The starting design is a 91-residue helical minibinder set against the quinol monooxygenase YgiN from Planococcus. All structures and binding effects described here are computational predictions, not experimental findings.

Target sequence: MLIIHAHLQVKPDQEQAFLEASKPLIQASRAEAGNLSYDLKKSTDQDHHYTMVETWQDAASIEAHNTSTHFTAFVGQAQAFMAAPMDVTVYAGERVQK

Starting binder sequence: GKKIKNGLAVAQTQAEPILKFEKEFSDEEILEMLKVIKEVVDNALDISDDVKKEFNKLFEEAKDKKTRRKALRKIARLLTREYREYLRRRQ

In silico complex, binder last:
Amino acid sequence: MLIIHAHLQVKPDQEQAFLEASKPLIQASRAEAGNLSYDLKKSTDQDHHYTMVETWQDAASIEAHNTSTHFTAFVGQAQAFMAAPMDVTVYAGERVQK
Amino acid sequence: GKKIKNGLAVAQTQAEPILKFEKEFSDEEILEMLKVIKEVVDNALDISDDVKKEFNKLFEEAKDKKTRRKALRKIARLLTREYREYLRRRQ
Repeated sequence: MLIIHAHLQVKPDQEQAFLEASKPLIQASRAEAGNLSYDLKKSTDQDHHYTMVETWQDAASIEAHNTSTHFTAFVGQAQAFMAAPMDVTVYAGERVQK
Repeated sequence: GKKIKNGLAVAQTQAEPILKFEKEFSDEEILEMLKVIKEVVDNALDISDDVKKEFNKLFEEAKDKKTRRKALRKIARLLTREYREYLRRRQ
């Protein structure tokens, strides 16, 4: 199991457009066979900072996601919304509780 | 071919996770993912010819299994540098 935290710094004047563009991304990503979860979280202490918290079955599932139409369409739009490139952290592990 | 308007953002974002968890991919998987990124770079309207040439030089190094992972790290650094500069100019 792979866990991704994708940190997104959003331009203040583009935040609403970012949130609207993220809805179809989230919906389509949750429909992928290898996706275990896909959730957008807002920081409570860094204005306009978000983290996409994702869990994936394996590395091949992440490859399929990264080349998908819904992901590449979002990334293409996101260059207008983002103040910086995504900062991605990946962990490998298993759920401790069953 | 197929022209890509936002190719720099797409290529950088595709390369970032490969770099961050390269140990979870086989050497063969890395090459296949770099081929996908190469198609994006080659067809990108927002990547200069000089950057495309630098990318393709590194991609040639990535064809050799012995240098593939070092080339991947250089490719990811190149694309991140260019994307940061692109975003900075649009402030």

Binder helix 1 supplies most of the interface. Its V10 and T13 rest on a target helix bearing F71, T72 and V75, while its E16, K20, F21 and E24 face target strand residues L2, D87, V88 and V90. Binder helix 2 reaches target E63, and helix 4 covers target Q79, A84 and P85. Each trial mutates the best binder so far, called the incumbent.

## Trial 1: A9L/F25K

A9L/F25K is predicted to hurt binding. In the starting design, binder A9 in helix 1 touches target Q79, and binder loop residue F25 touches target A59. The variant cannot be placed reliably. Crowding at position 9 or loss of a nonpolar contact at 25 could be responsible, and neither mutation is kept.

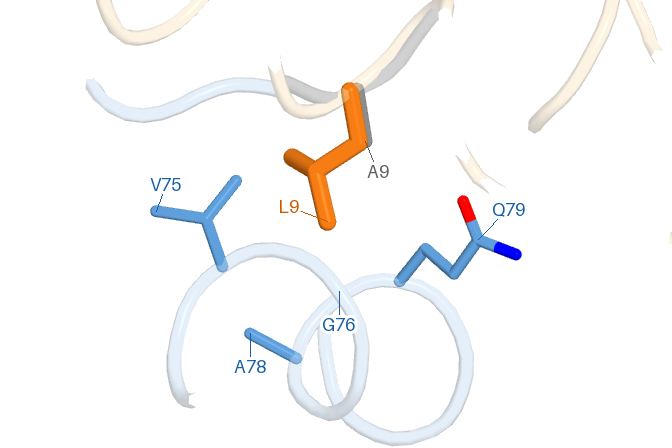
A9L with the variant overlaid on the earlier pose, showing the old side chain in gray, the new one in orange, and target V75, G76, A78 and Q79 in blue. Throughout, dashed lines are the polar contacts of just the one model drawn; some don't hold up in repeat predictions, and the text doesn't count them.

## Trial 2: K20F

The predicted effect of K20F is weaker binding. Binder K20, in helix 1, forms a salt bridge with target D87 and a hydrogen bond to the backbone of target V88. A phenyl ring can do neither, which may explain why the variant has no dependable pose. Lysine stays.

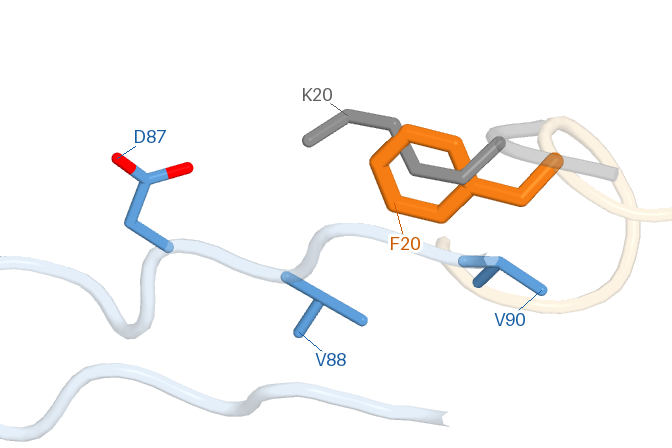
K20F beside target D87, V88 and V90.

## Trial 3: T13K/M33Y

With T13K/M33Y, the binder is predicted to underperform the incumbent. Binder T13 sits against target F71, V75 and M86, and binder M33 in helix 2 meets target E63. The variant's placement is uncertain. Burying lysine's charge in a nonpolar patch is plausibly costly, though the tyrosine may also contribute. Both are dropped.

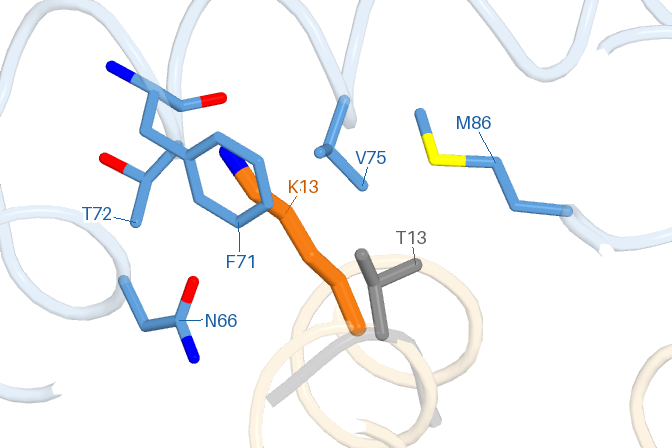
T13K overlaid on the earlier pose, with target N66, F71, T72, V75 and M86.

## Trial 4: P17T

Given P17T, the variant is expected to far surpass the incumbent in binding. Proline only grazes target N66, whereas threonine packs against it. Binder A9, K20 and F21 gain packing on target V75, V88 and I4, respectively, although the salt bridge to target D87 is lost. Proline lacks the amide hydrogen that helical hydrogen bonding needs, so replacing it probably lets helix 1 seat better. P17T is carried forward.

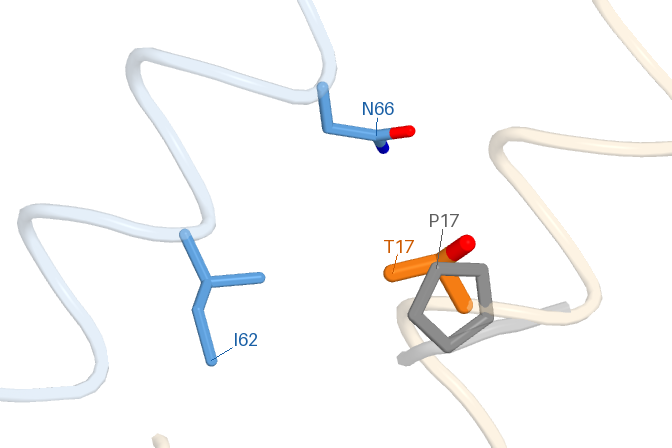
P17T beside target I62 and N66.

## Trial 5: E29Q

E29Q hurts predicted binding badly. The glutamate in binder helix 2 has no steady partner on the target, and glutamine only brushes target A59, A60 and E63. Binder T17 gains a hydrogen bond to target N66, while binder V10 loses target T72. These small shifts do not explain so large a decline. The mutation is discarded.

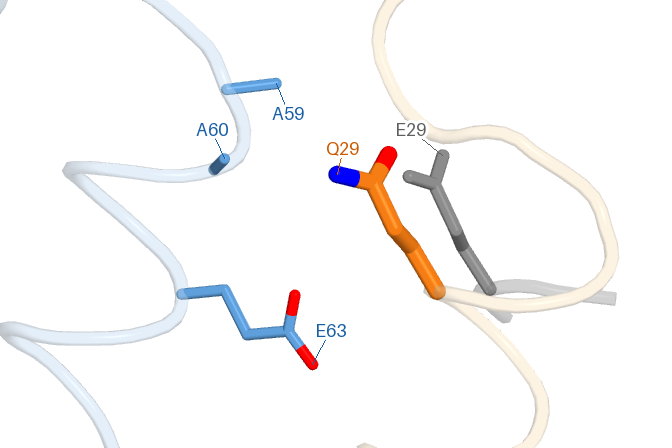
E29Q near target A59, A60 and E63.

## Trial 6: A9L

The expected effect of A9L alone is much weaker binding. Alanine touches target V75; leucine also reaches target A78 and Q79, with a backbone hydrogen bond to the latter. However, binder T13 loses target V75, and binder Y86 and L87 lose a hydrogen bond and packing, respectively, with target Q79. The larger side chain seems to gain contacts at its neighbours' expense, and alanine stays.

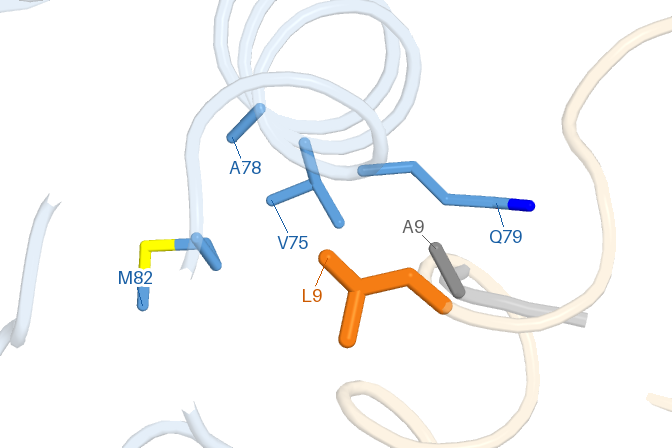
A9L beside target V75, A78, Q79 and M82.

## Trial 7: I18T/E32R

With I18T/E32R, the binder is modelled to outperform the incumbent. Neither original residue makes a lasting target contact. Now binder T18 lightly touches target N66, and R32 in binder helix 2 forms a salt bridge with target E63. Binder K20 also gains a hydrogen bond to the target V88 backbone. Charge pairing is an appealing explanation, but neither mutation is tested alone. Both are carried forward.

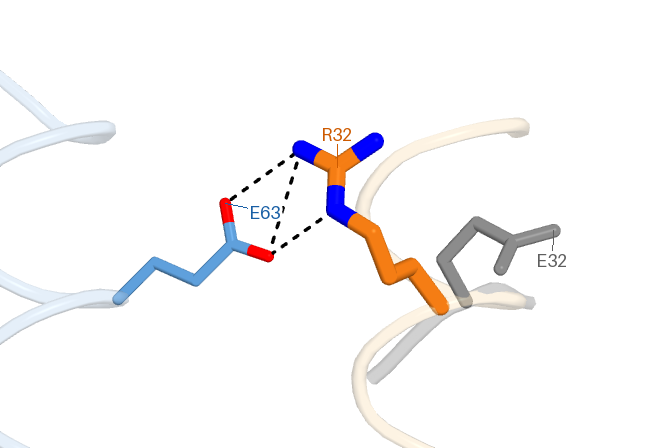
E32R beside target E63.

## Trial 8: T17I

Given T17I, binding is expected to surpass the incumbent's. Isoleucine keeps threonine's contact with target N66 and extends to target F71. Binder K20 adds packing on target V90, as does binder F25 on target I62. A larger nonpolar side chain probably fills the space beside the target's aromatic ring better. T17I joins the incumbent.

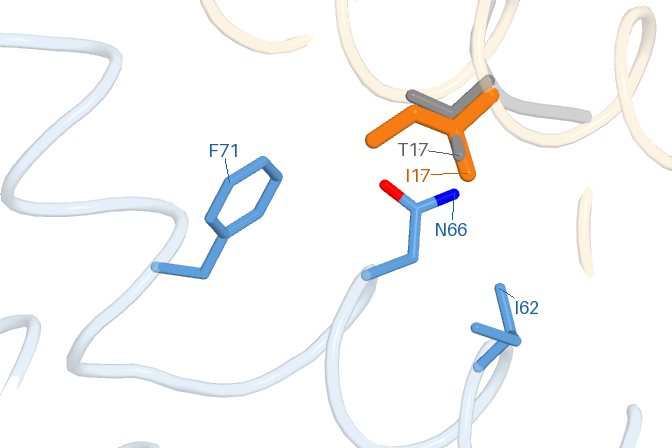
T17I beside target I62, N66 and F71.

## Trial 9: V10L/R32H

V10L/R32H is computed to hurt binding. Leucine adds target V75 to valine's contact with target T72, but histidine only skims target E63, where arginine makes a salt bridge. Binder A9 and F25 also lose target V75 and I62, respectively. Histidine is shorter than arginine and mostly neutral, so lost charge pairing may matter, as may crowding by leucine. Neither is kept.

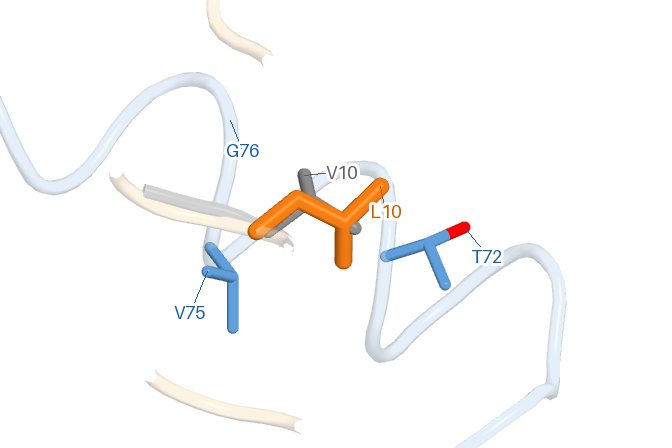
V10L beside target T72, V75 and G76.

## Trial 10: F21I

F21I is predicted to leave binding neither stronger nor weaker. The phenylalanine in binder helix 1 touches target L2, I4, I62 and V90, of which isoleucine retains I62 and V90. Binder K20 and F25 also lose some packing. The ring's wider reach therefore appears dispensable, but without a gain the incumbent stands.

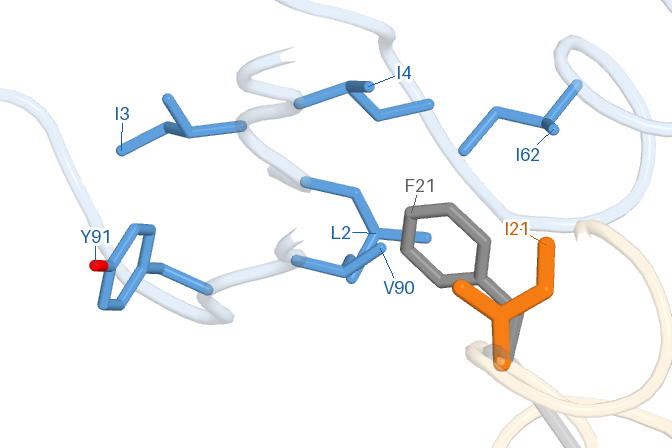
F21I among target L2, I4, I62 and V90.

## Trial 11: D46Y

With D46Y, the binder is predicted to underperform the incumbent. This binder loop aspartate grazes target Q79, and tyrosine finds no steady contact. Packing grows elsewhere, but binder N6 loses its hydrogen bond to target Q79, and binder K20 its packing on target V88. The cost may thus be indirect. Aspartate stays.

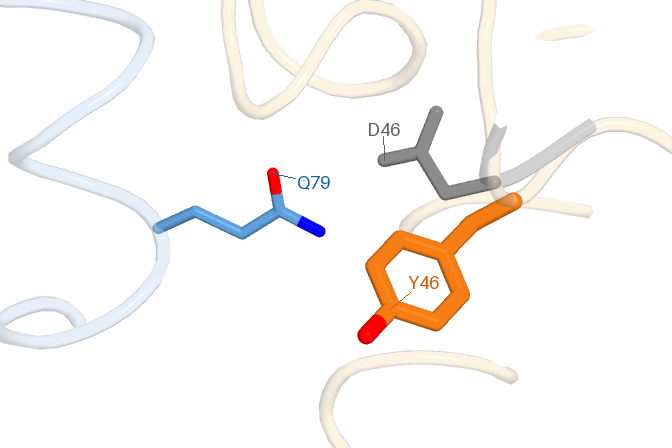
D46Y near target Q79.

## Trial 12: K20F/E24Y

Given K20F/E24Y, binding is expected to fall far short of the incumbent's. Phenylalanine preserves packing on target V88 and V90 but loses the hydrogen bond to the V88 backbone. Tyrosine keeps target L2 and adds target A92, while binder F25, L87 and R90 lose contacts. The result echoes trial 2 and suggests that position 20 needs a hydrogen-bond donor, although E24Y may share the blame. Both are rejected.

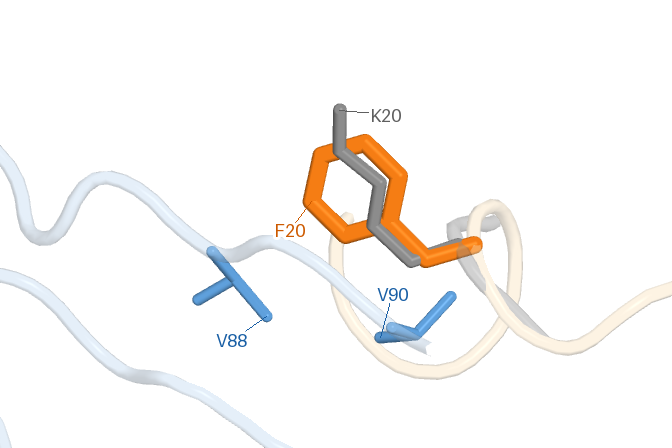
K20F beside target V88 and V90.

## Trial 13: F21A/E29R

F21A/E29R is predicted to help binding. Alanine retains only target V90 from the ring's contacts. At binder position 29, a glutamate close to the like-charged target E63 becomes an arginine that forms a salt bridge with it and lies against target A59 and A60. Binder T13 gains target M86, and binder E16 and I17 gain target V88, while binder K20 loses target V90. Charge pairing and a reseated helix 1 could both contribute. The pair is carried forward.

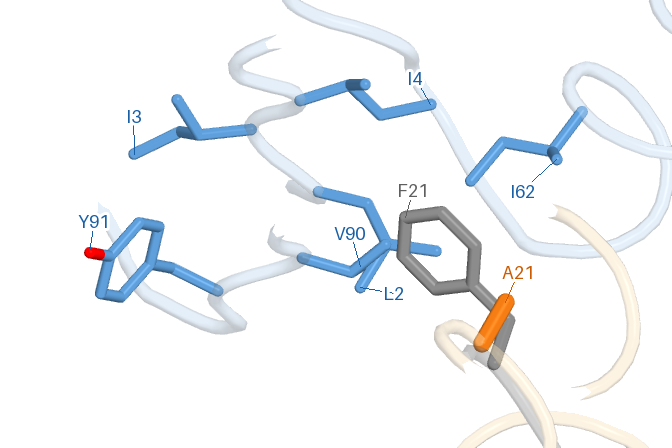
F21A among target L2, I4, I62 and V90.

## Trial 14: I17G/R84L

The computed effect of I17G/R84L is weaker binding. Glycine gives up isoleucine's packing on target F71 and V88 and scarcely reaches target N66; binder T13 and Q14 lose contacts too. In binder helix 4, leucine touches target P85 as arginine does. Glycine, which leaves a gap and favors helices poorly, is the likelier cause, though it is not isolated. Neither is kept.

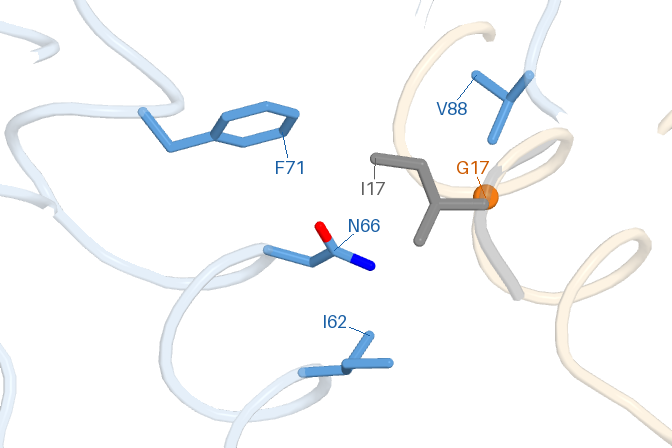
I17G beside target I62, N66, F71 and V88.

## Trial 15: K20H/E24V

With K20H/E24V, the binder is predicted to perform like the incumbent. Histidine preserves both the packing on target V88 and the hydrogen bond to its backbone, consistent with a preference for a donor here. Valine replaces glutamate against target L2. Binder T18 gains a hydrogen bond to target N66, and binder A21 loses target V90. The incumbent is retained.

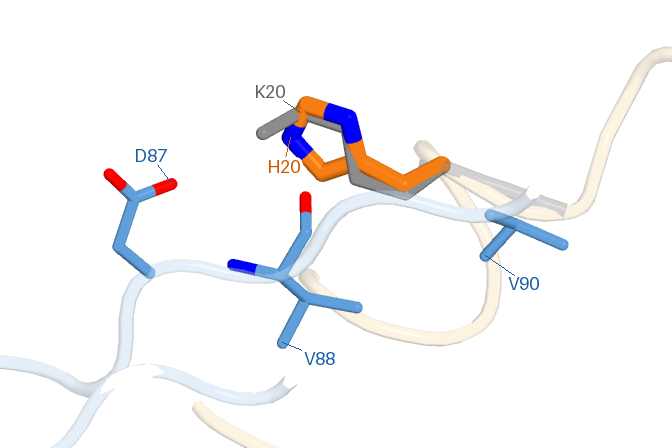
K20H beside target D87, V88 and V90.

## Trial 16: N6Y

Given N6Y, the variant is expected to equal the incumbent in binding. This binder loop position still rests on target G76 and Q79 but loses its hydrogen bonds to both. The ring's surface may compensate, or those bonds may offer little over bonds to water. Asparagine stays.

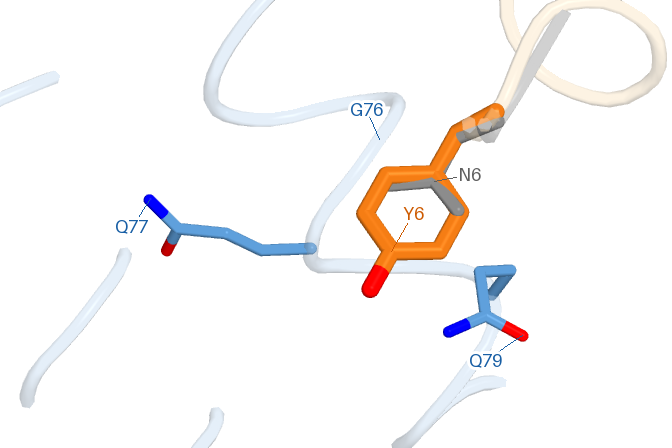
N6Y beside target G76, Q77 and Q79.

## Trial 17: A9V/Y86L

A9V/Y86L neither helps nor hurts predicted binding. Valine touches target V75 as alanine does. In binder helix 4, leucine loses tyrosine's hydrogen bond and most of its contact with target Q79, and binder R90 loses a backbone hydrogen bond to target K11. These bonds appear dispensable, unless valine offsets their loss. The pair is not adopted.

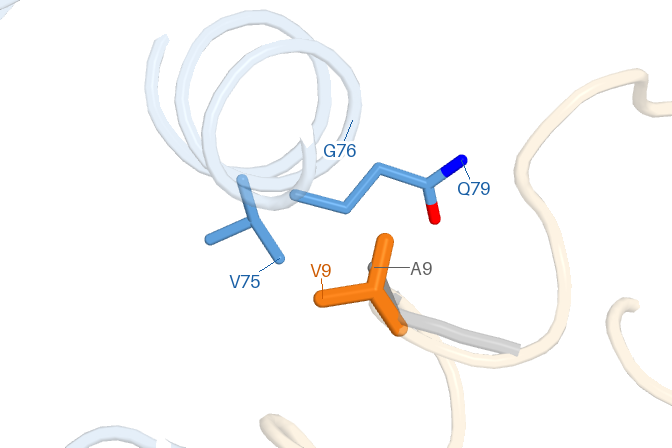
A9V beside target V75, G76 and Q79.

## What the target wants

The best design comes from trial 13 and differs from the start by P17I/I18T/F21A/E29R/E32R. It is predicted to bind far better than the starting design, with a confidently modelled interface.

Final binder sequence: GKKIKNGLAVAQTQAEITLKAEKEFSDERILRMLKVIKEVVDNALDISDDVKKEFNKLFEEAKDKKTRRKALRKIARLLTREYREYLRRRQ

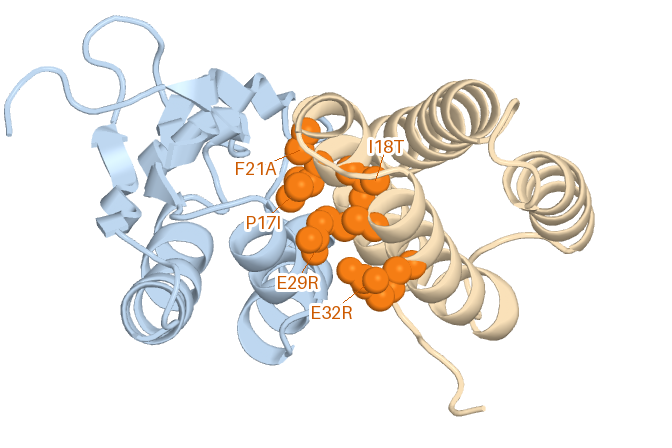
The final complex, with the target in pale blue, the binder in pale orange, and side chains that differ from the start as orange spheres.

The predictions favor a binder helix 1 that fits closely across the target's helical and strand surfaces. Binder position 17 does best with nonpolar isoleucine against target N66, F71 and V88. Position 20 suits a hydrogen-bond donor, lysine or histidine, for the target V88 backbone. Compact residues at binder positions 9, 10 and 13 cover the patch around target V75, and position 21 needs no aromatic ring.

On binder helix 2, the favored designs place arginines at 29 and 32 beside target E63, although each arrives with a second mutation. Binder F25 covers target A59 and I62, and helix 4 covers target Q79 and P85, where individual hydrogen bonds seem less important.

The predictions argue against proline at binder position 17, leucine at 9, phenylalanine at 20, glutamine at 29 and tyrosine at 46. Glycine at 17, lysine at 13 or 25, and histidine at 32 are also suspect, but only on the evidence of paired mutations.